How does a protein grip a surface where grease and charge sit side by side? Our site, on a bacterial PTS EIIA type-2 domain-containing protein, mixes leucines with arginines and acidic residues across helices, strands and loops. A binder must cover the nonpolar patches without stranding polar groups away from water.

The target: MKLSTLINPGLIFPDLAENSKETLLSSLIDSLCLTDSSLKNSTINQLILKREELCSTALDNYVAVPHARIPGISKTYACIGICEKGVDFGSIDELKTKIFILILHPENAGNFHLEILRSVANIFGQKDIVEEILSKKNKDQIFQIIKSNEQQ

Our starting binder, a nanobody: QVQLVESGGGSVQPGGSLRLSCVVSGYTVSRRSMGWFRQVPGKGLEWVSGISGNDGKTYYADSVKGRFTISQDNAKNTVYLQMNSLKPEDTAMYYCAAMSGFIGEDVIAAYWGKGTQVTVSS

Computed backbone of the complex, before any changes:
């Protein structure tokens, strides 16, 4: 499964301004929930934070992949947040996180979530691609960069 | 750039052994947890084994416990998977990954190799 099949430019939120992990994730989750009334904000917020507390979802190169299994959803949801100033997510490379790929999985996803996480890592593990995304403010441009770099 | 390159795959009869290698460049393997994953065509990606960068502890999926051994050689910046007593159900593409963290089935990997094929058939 590819990230570009789960998102569109309307699910890219490029102007997040929060300065803490908790407030950043809350803002991103609120933005996603506004796009689909079936999503329960408080439940999602609680589960995402609980997952993040187990170990950080930060990758290298300014990226994190906050994710959790969510009861009562029938499909995978995703969205992307960008915070230019960055937030401390405890990454191994010690860089602040600026790109947030939020992923919500159904409880019955099995090992399916590992495939999407690998797909995300293959795009965002490329430093030049991350820097290109961070240089853009336009949702459509960001989406096209992601789509163009999803597969070899 | 970080690269992970797997090798050592091939064809073997049931009961045989193979040793996979994952040579890492662009960072030091001991700075993070490393893992092996596998994928059978038409199936989801499956975690196989991990080695913690923190304390060197090793972890295995139930399906491979007692048969597979993960190790790493910091001088060569390389991670290994020794696979003994191989079964037809071990046939898969095997991937090395550099993990950002490890919790049960919910694994985050920052970098992935392109894989090496293991085929177990009589």
């Amino acid at each position: 499964m590819k990230l570009s099949t789960l998102i569109n430019p309307g699910l890219i939120f490029p102007d997040l301004a929060e300065n803490s992990k908790e407030t950043l994730l809350s803002s991103l989750i609120d933005s996603l929930c506004l796009t689909d009334s079936s999503l329960k904000n408080s439940t999602i917020n609680q589960l995402i934070l609980k997952r993040e507390e187990l170990c950080s979802t930060a990758l290298d190169n300014y990226v994190a992949v906050p994710h959790a299994r969510i009861p009562g959803i029938s499909k995978t949801y995703a969205c992307i947040g960008i915070c230019e100033k960055g937030v401390d997510f405890g990454s191994i490379d010690e860089l602040k996180t600026k790109i947030f790929i939020l992923i919500l999985h159904p409880e019955n996803a099995g090992n399916f979530h590992l495939e999407i996480l690998r797909s995300v890592a293959n795009i965002f593990g490329q430093k030049d691609i991350v820097e290109e995304i961070l240089s853009k403010k336009n949702k459509d441009q960001i989406f096209q960069i992601i789509k163009s770099n999803e597969q070899q | 750039q970080v690269q992970l390159v797997e090798s050592g795959g091939g064809s073997v009869q049931p009961g045989g052994s193979l040793r996979l290698s994952c040579v890492v460049s662009g960072y030091t393997v001991s700075r993070r947890s490393m893992g092996w994953f596998r994928q059978v065509p038409g199936k989801g990606l499956e975690w196989v084994s991990g080695i913690s960068g923190n304390d060197g502890k090793t972890y295995y999926a139930d399906s491979v416990k007692g048969r597979f051994t993960i190790s790493q050689d910091n001088a060569k910046n390389t991670v290994y998977l020794q696979m003994n007593s191989l079964k037809p159900e071990d046939t898969a593409m095997y991937y090395c990954a550099a993990m950002s963290g490890f919790i049960g089935e919910d694994v985050i990997a920052a970098y992935w190799g392109k894989g090496t094929q293991v085929t177990v058939s009589s």

All the structures and binding changes here are computed predictions, not observations. Numbering runs sequentially along each chain rather than following an antibody scheme. Each variant is built on, and compared with, the current lead, initially the starting nanobody.

## Variant 1

We begin in the binder's CDR3 loop with E105I and I108L. Glu105 hydrogen-bonds through its backbone to target His113, while Ile108 rests against target Thr57, Leu59, His67 and Leu117. The predicted effect is neutral, so the lead stands. Ile105 makes no lasting contact; Leu108 keeps the old neighbors and adds target Val65. Either both substitutions are tolerated or they offset each other.

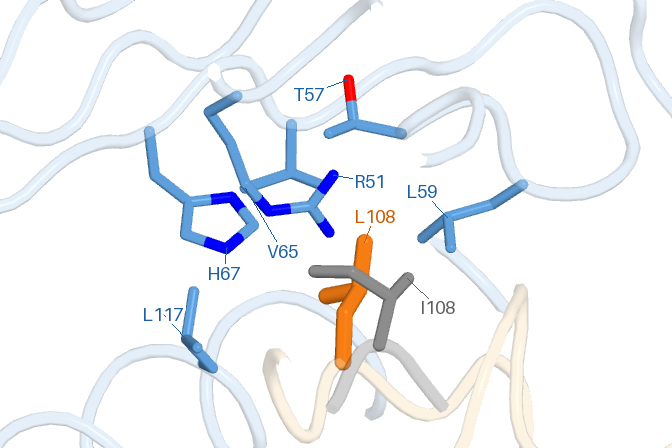
I108L near target Leu59, Val65 and Leu117, with the old side chain gray, the new one orange and target residues blue. Dashes in these pictures mark polar contacts in a single prediction; some don't hold up in repeat predictions, and the text doesn't count them.

## Variant 2

Next come D106Y and Y111R. Asp106 forms a salt bridge with target Arg51 and a hydrogen bond with His67; Tyr111 hydrogen-bonds to target Asp60. The predicted effect is strongly negative. No reliable binding arrangement emerges, so we can only suspect the loss of those polar pairings.

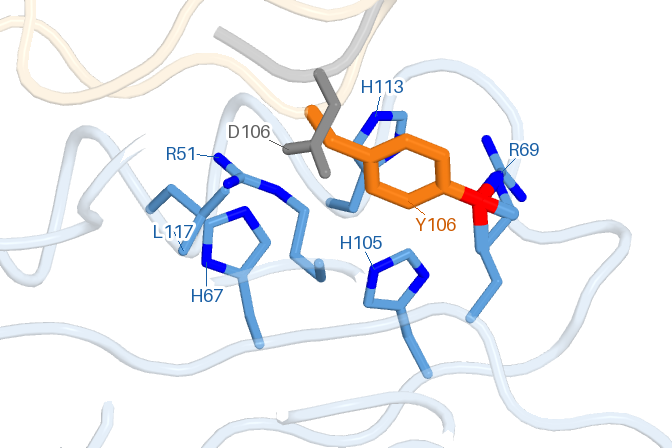
D106Y near target Arg51, His67 and Arg69.

## Variant 3

R31P changes a CDR1 residue that grazes target Ile92, and Y111L replaces the tyrosine bonded to target Asp60. Again the predicted effect is strongly negative. Neither newcomer holds a contact. Leucine cannot donate the tyrosine's hydrogen bond, and proline may distort CDR1.

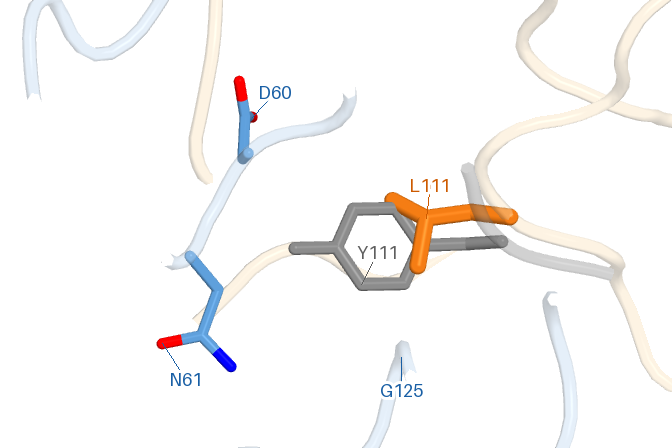
Y111L near target Asp60 and Asn61.

## Variant 4

Consider R31S, M34N, S100R and A110N. Arg31 skims target Ile92, and Met34 has no regular partner. In CDR3, Ser100 hydrogen-bonds to the target's Ala58 backbone, and Ala110 touches target Leu59.

The predicted effect is positive, and all four enter the current lead. Arg100 keeps the Ala58 bond, adds one to the target's Gly90 backbone, and lies against Ser56 and Ile92. Asn110 retains Leu59 and bonds to the target's Asp60 backbone. Satisfying exposed backbone groups plausibly helps, although the CDR1 substitutions, which add no contacts, could contribute too.

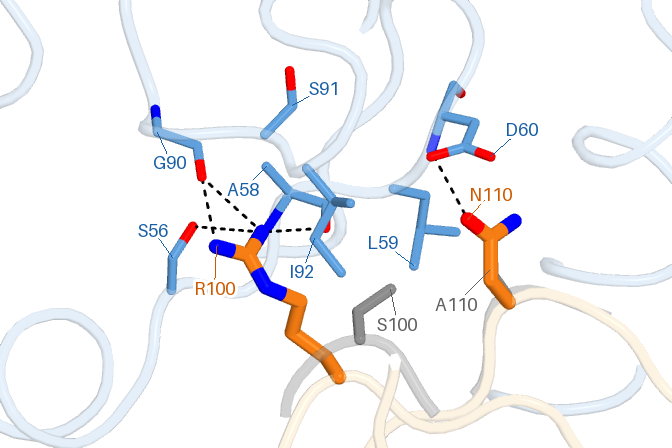
S100R and A110N near target Ala58, Asp60, Gly90 and Ile92.

## Variant 5

R100Y and N110I revisit the residues bonded to the target backbone at Ala58, Gly90 and Asp60. Here we get a strongly negative predicted effect. Tyr100 hydrogen-bonds to target Asp60 and Ile110 touches target Leu59 and Ala121, but both original sets of backbone bonds vanish. Binder Gln39 also loses its bond to target Arg118. The new contacts apparently cannot compensate.

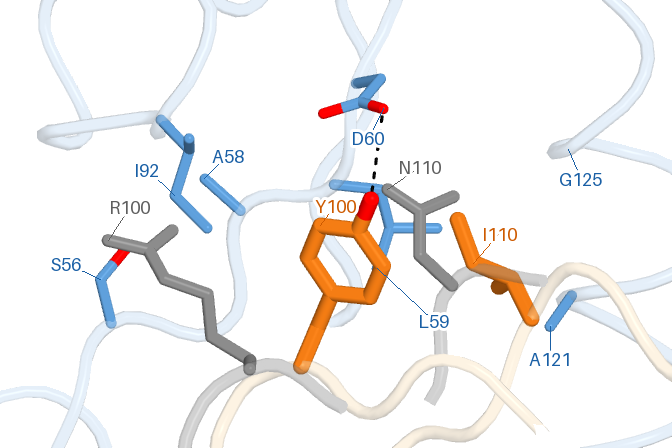
R100Y and N110I near target Ala58, Leu59 and Asp60.

## Variant 6

Now take M99T and I103D in CDR3. Met99 has no persistent target contact; Ile103 leans on target Leu54 and Cys55. The predicted effect is positive, and both join the lead. Neither new residue holds the target, while binder Asp106 trades its His67 bond for a backbone bond to target Arg51. The loop may settle differently, but the contacts offer no clear explanation.

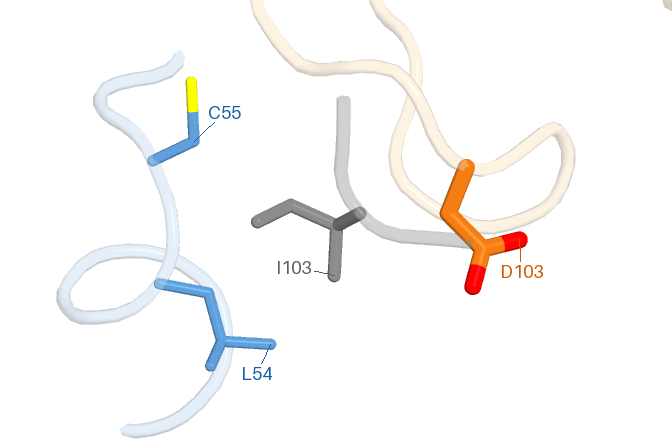
I103D near target Leu54 and Cys55.

## Variant 7

This variant combines R100N, G101A, D106R and Y111F. Arg100 spans target Ser56, Ala58, Gly90 and Ile92, and Gly101 brushes target Cys55. Asp106 pairs with target Arg51, Tyr111 with target Asp60.

Together, their predicted effect is strongly negative. Asn100 keeps only Ala58, Ala101 presses against Cys55, and Phe111 touches Asp60 without a hydrogen bond. Arg106 meets target Leu54 and loses the salt bridge, probably repelled by Arg51.

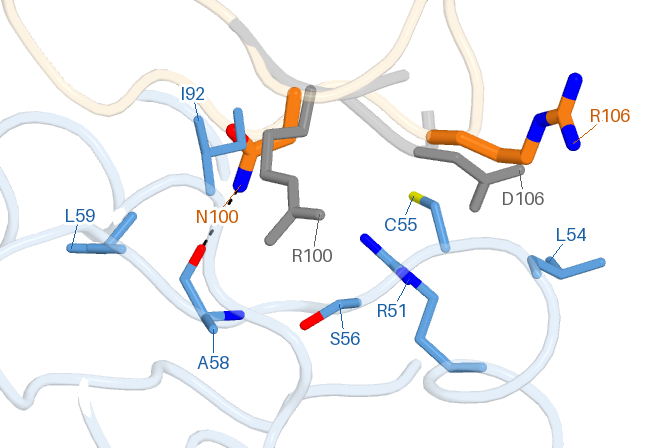
R100N and D106R near target Arg51, Leu54 and Ala58.

## Variant 8

R32I, E105Q, D106W and N110L alter a polar network. Binder Arg32, Glu105 and Asp106 form salt bridges with target Asp60, Arg69 and Arg51 respectively, and Asn110 bonds to the Asp60 backbone. The predicted effect is heavily negative. Those salt bridges and the Asn110 bond disappear. Trp106 keeps a backbone bond to Arg51 and touches target Leu54, but bulk seems a poor exchange for complementary charge.

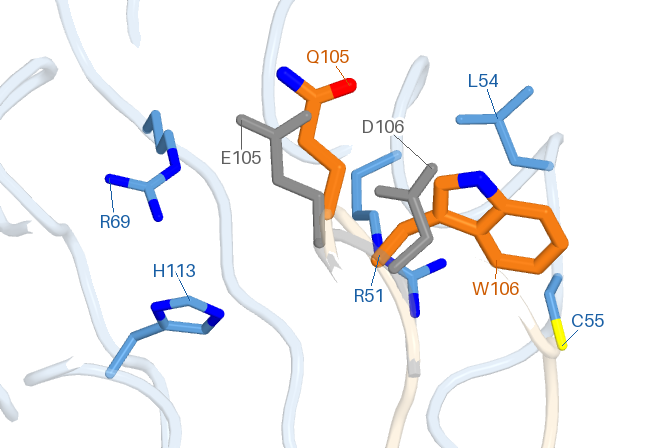
D106W and E105Q near target Arg51, Leu54 and Arg69.

## Variant 9

Of the residues changed by S52D, K57S, T99N and N110A, only Asn110 consistently touches the target, at Leu59 and Asp60. The predicted effect comes out negative. Ala110 keeps Leu59 alone, and the others remain unengaged. The missing backbone bond is the visible suspect, though indirect effects are possible.

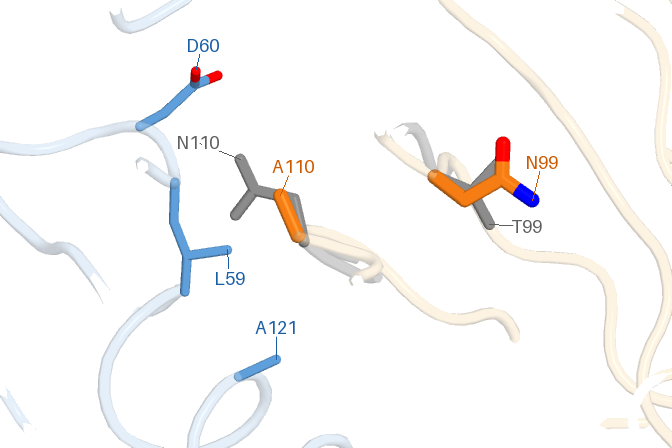
N110A and T99N, with target Leu59, Asp60 and Ala121.

## Variant 10

With G104Y and N110K, we replace a glycine lacking stable contacts and the asparagine bonded to target Asp60. This pair has a strongly negative predicted effect. Tyr104 finds no partner. Lys110 touches target Leu59 and Asp60 without the backbone bond, and binder Tyr111 loses Asp60 too. An opposite charge apparently cannot replace well-placed hydrogen bonds.

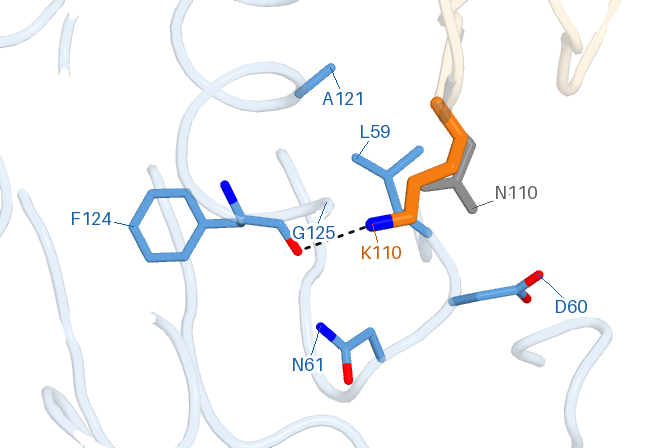
N110K near target Leu59, Asp60 and Asn61.

## Variant 11

Next are R32N and A109G. Arg32 pairs with target Asp60 and lies against Ile92; Ala109 lightly touches target Leu59 and Ala121. The predicted effect is sharply negative. Gly109 keeps its faint contacts, but Asn32 loses the salt bridge. In the framework, Phe37 loses target Leu114 and Gln39 its bond to target Glu115, suggesting that the whole binder shifts.

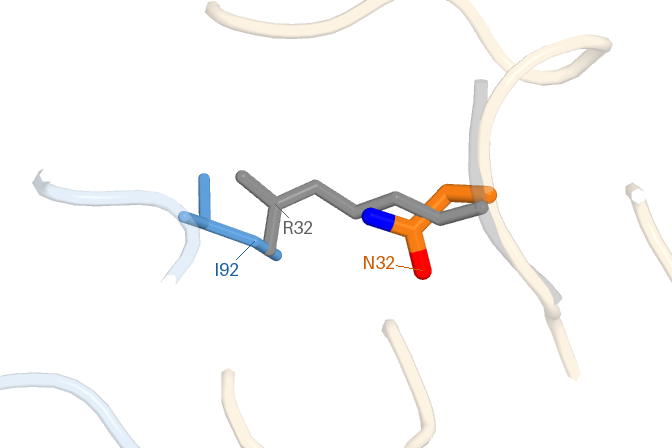
R32N near target Ile92, with the old binder laid onto the new pose.

## Variant 12

D103G and E105D shorten two CDR3 residues. Asp103 has no lasting partner, while Glu105 pairs with target Arg69 and bonds through its backbone to target His113.

We get a positive predicted effect, and both pass into the current lead. Asp105 preserves the salt bridge and adds a backbone bond to target Arg51, while binder Gly104 takes over His113. Gly103 stays unengaged, but its flexibility, together with the shorter acid, may let the loop fit better.

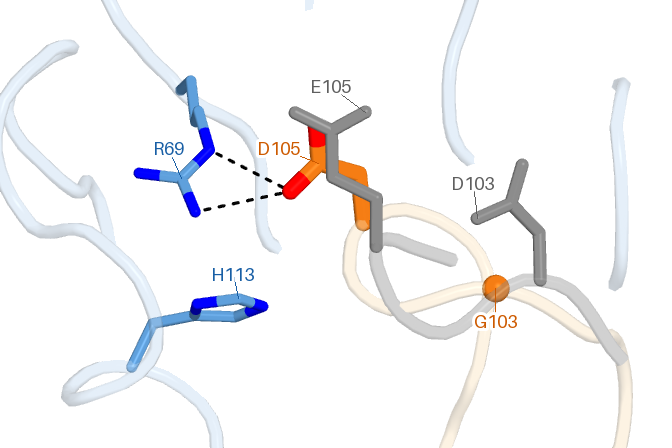
E105D and D103G near target Arg69 and His113.

## Variant 13

G104Y and N110I change the residues now bonded to target His113 and Asp60, respectively. The predicted effect is negative. Tyr104 keeps His113 and adds hydrogen bonds to target Gly110 and Asn111. However, Ile110 loses Asp60, binder Asp105 loses target Arg51, and binder Tyr95 leaves target Arg118. These losses seem to outweigh the gains.

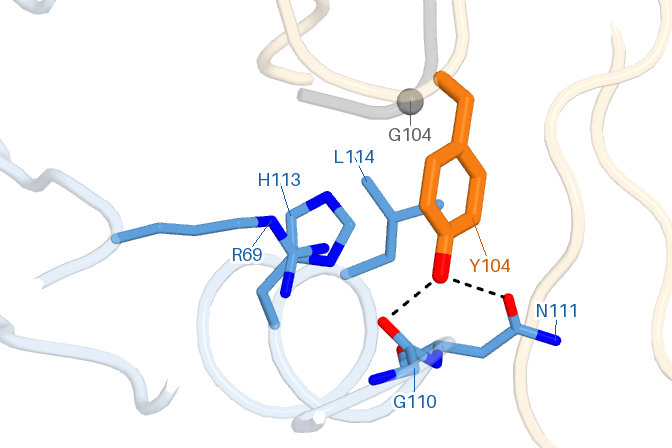
G104Y near target Gly110, Asn111 and His113.

## Variant 14

Here we have S31Y, G104N, N110F and Y111K. Ser31 grazes target Ile92, Gly104 bonds to target His113, and Asn110 and Tyr111 both bond to target Asp60. For this combination the predicted effect is negative. Asn104 gains a bond to target Asn111, but Tyr31 and Lys111 hold nothing, and Phe110 touches Asp60 without bonding. Once more, unsatisfied polar groups at Asp60 may be costly.

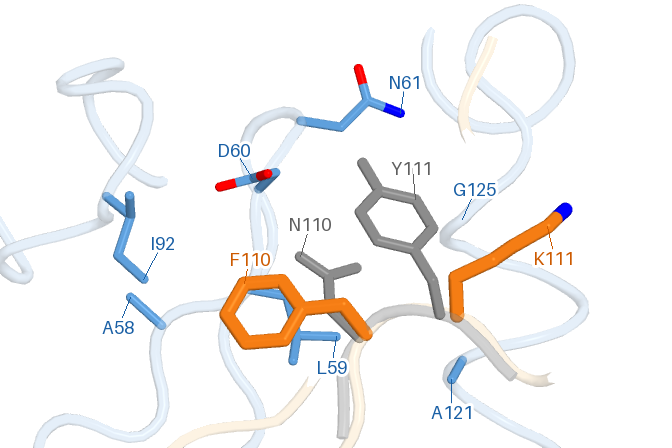
N110F and Y111K near target Leu59 and Asp60.

## Variant 15

R100S and N110A restore starting residues in place of those bonded to target Ser56, Ala58, Gly90 and Asp60. The predicted effect is strongly negative. Ser100 bonds only to the Ser56 backbone, and Ala110 just skims target Leu59 and Ala121. Binder Gly104 and Asp105 lose their backbone bonds as well. This supports Arg100 and Asn110 as a pair, without separating their contributions.

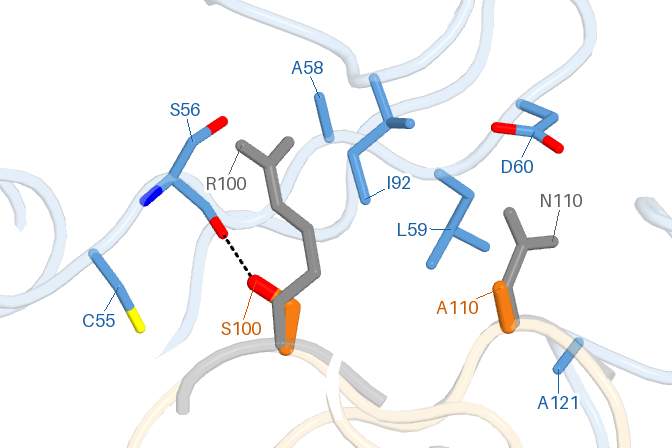
R100S and N110A near target Ser56, Ala58 and Asp60.

## Variant 16

Take G101K, D105T, D106Y and A109F. Asp105 engages target Arg51 and Arg69. The others make only light contact: Gly101 with target Cys55, Asp106 with target Arg51, Leu54 and Cys55, and Ala109 with target Leu59 and Ala121. The predicted effect is severely negative, with no dependable arrangement to inspect. Crowding and the loss of both acids are plausible causes.

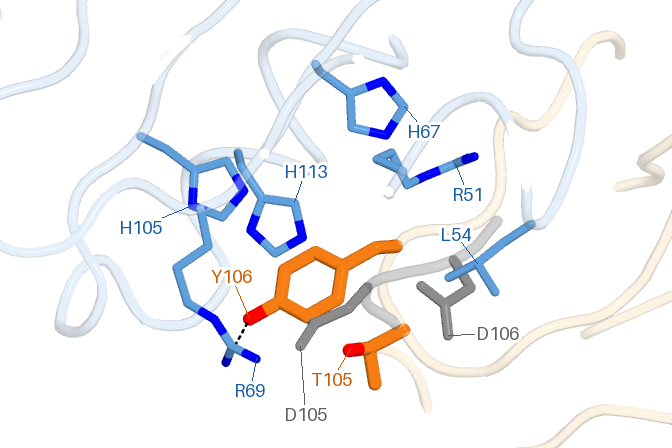
D106Y and D105T near target Arg51, His67 and Arg69.

## What the target wants

The best design is variant 12, carrying R31S, M34N, M99T, S100R, I103G, E105D and A110N. Its modelled interface is confident, and its predicted binding is far better than the start's.

Its sequence: QVQLVESGGGSVQPGGSLRLSCVVSGYTVSSRSNGWFRQVPGKGLEWVSGISGNDGKTYYADSVKGRFTISQDNAKNTVYLQMNSLKPEDTAMYYCAATRGFGGDDVIANYWGKGTQVTVSS

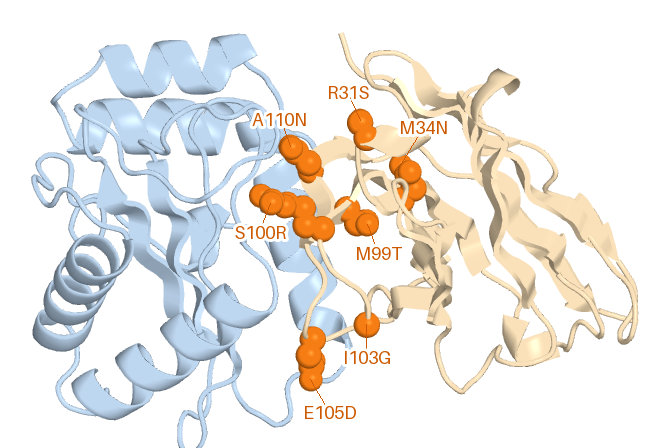
The final complex, with target pale blue, binder pale orange and side chains that differ from the start as orange spheres.

The predictions favor surrounding target Asp60 with binder Arg32 for charge and Asn110 and Tyr111 for hydrogen bonds. They favor a long donor, Arg100, reaching the target backbone at Ala58 and Gly90. Nearby, they prefer flexible glycines at binder positions 103 and 104, followed by an acid at 105 facing target Arg69.

Nonpolar contact comes from a branched side chain at binder position 108, against target Leu59 and Val65. The framework, never varied here, sets Phe37, Leu45, Tyr95 and Trp112 against target Leu114 or Arg118, while Gln39 bonds to target Glu115 and Arg118.

The predictions discourage aromatic or positive residues at binder position 106, and trading hydrogen bonds around target Asp60 for bulk or charge alone. Since the substitutions always come in groups, each single-position preference remains an inference.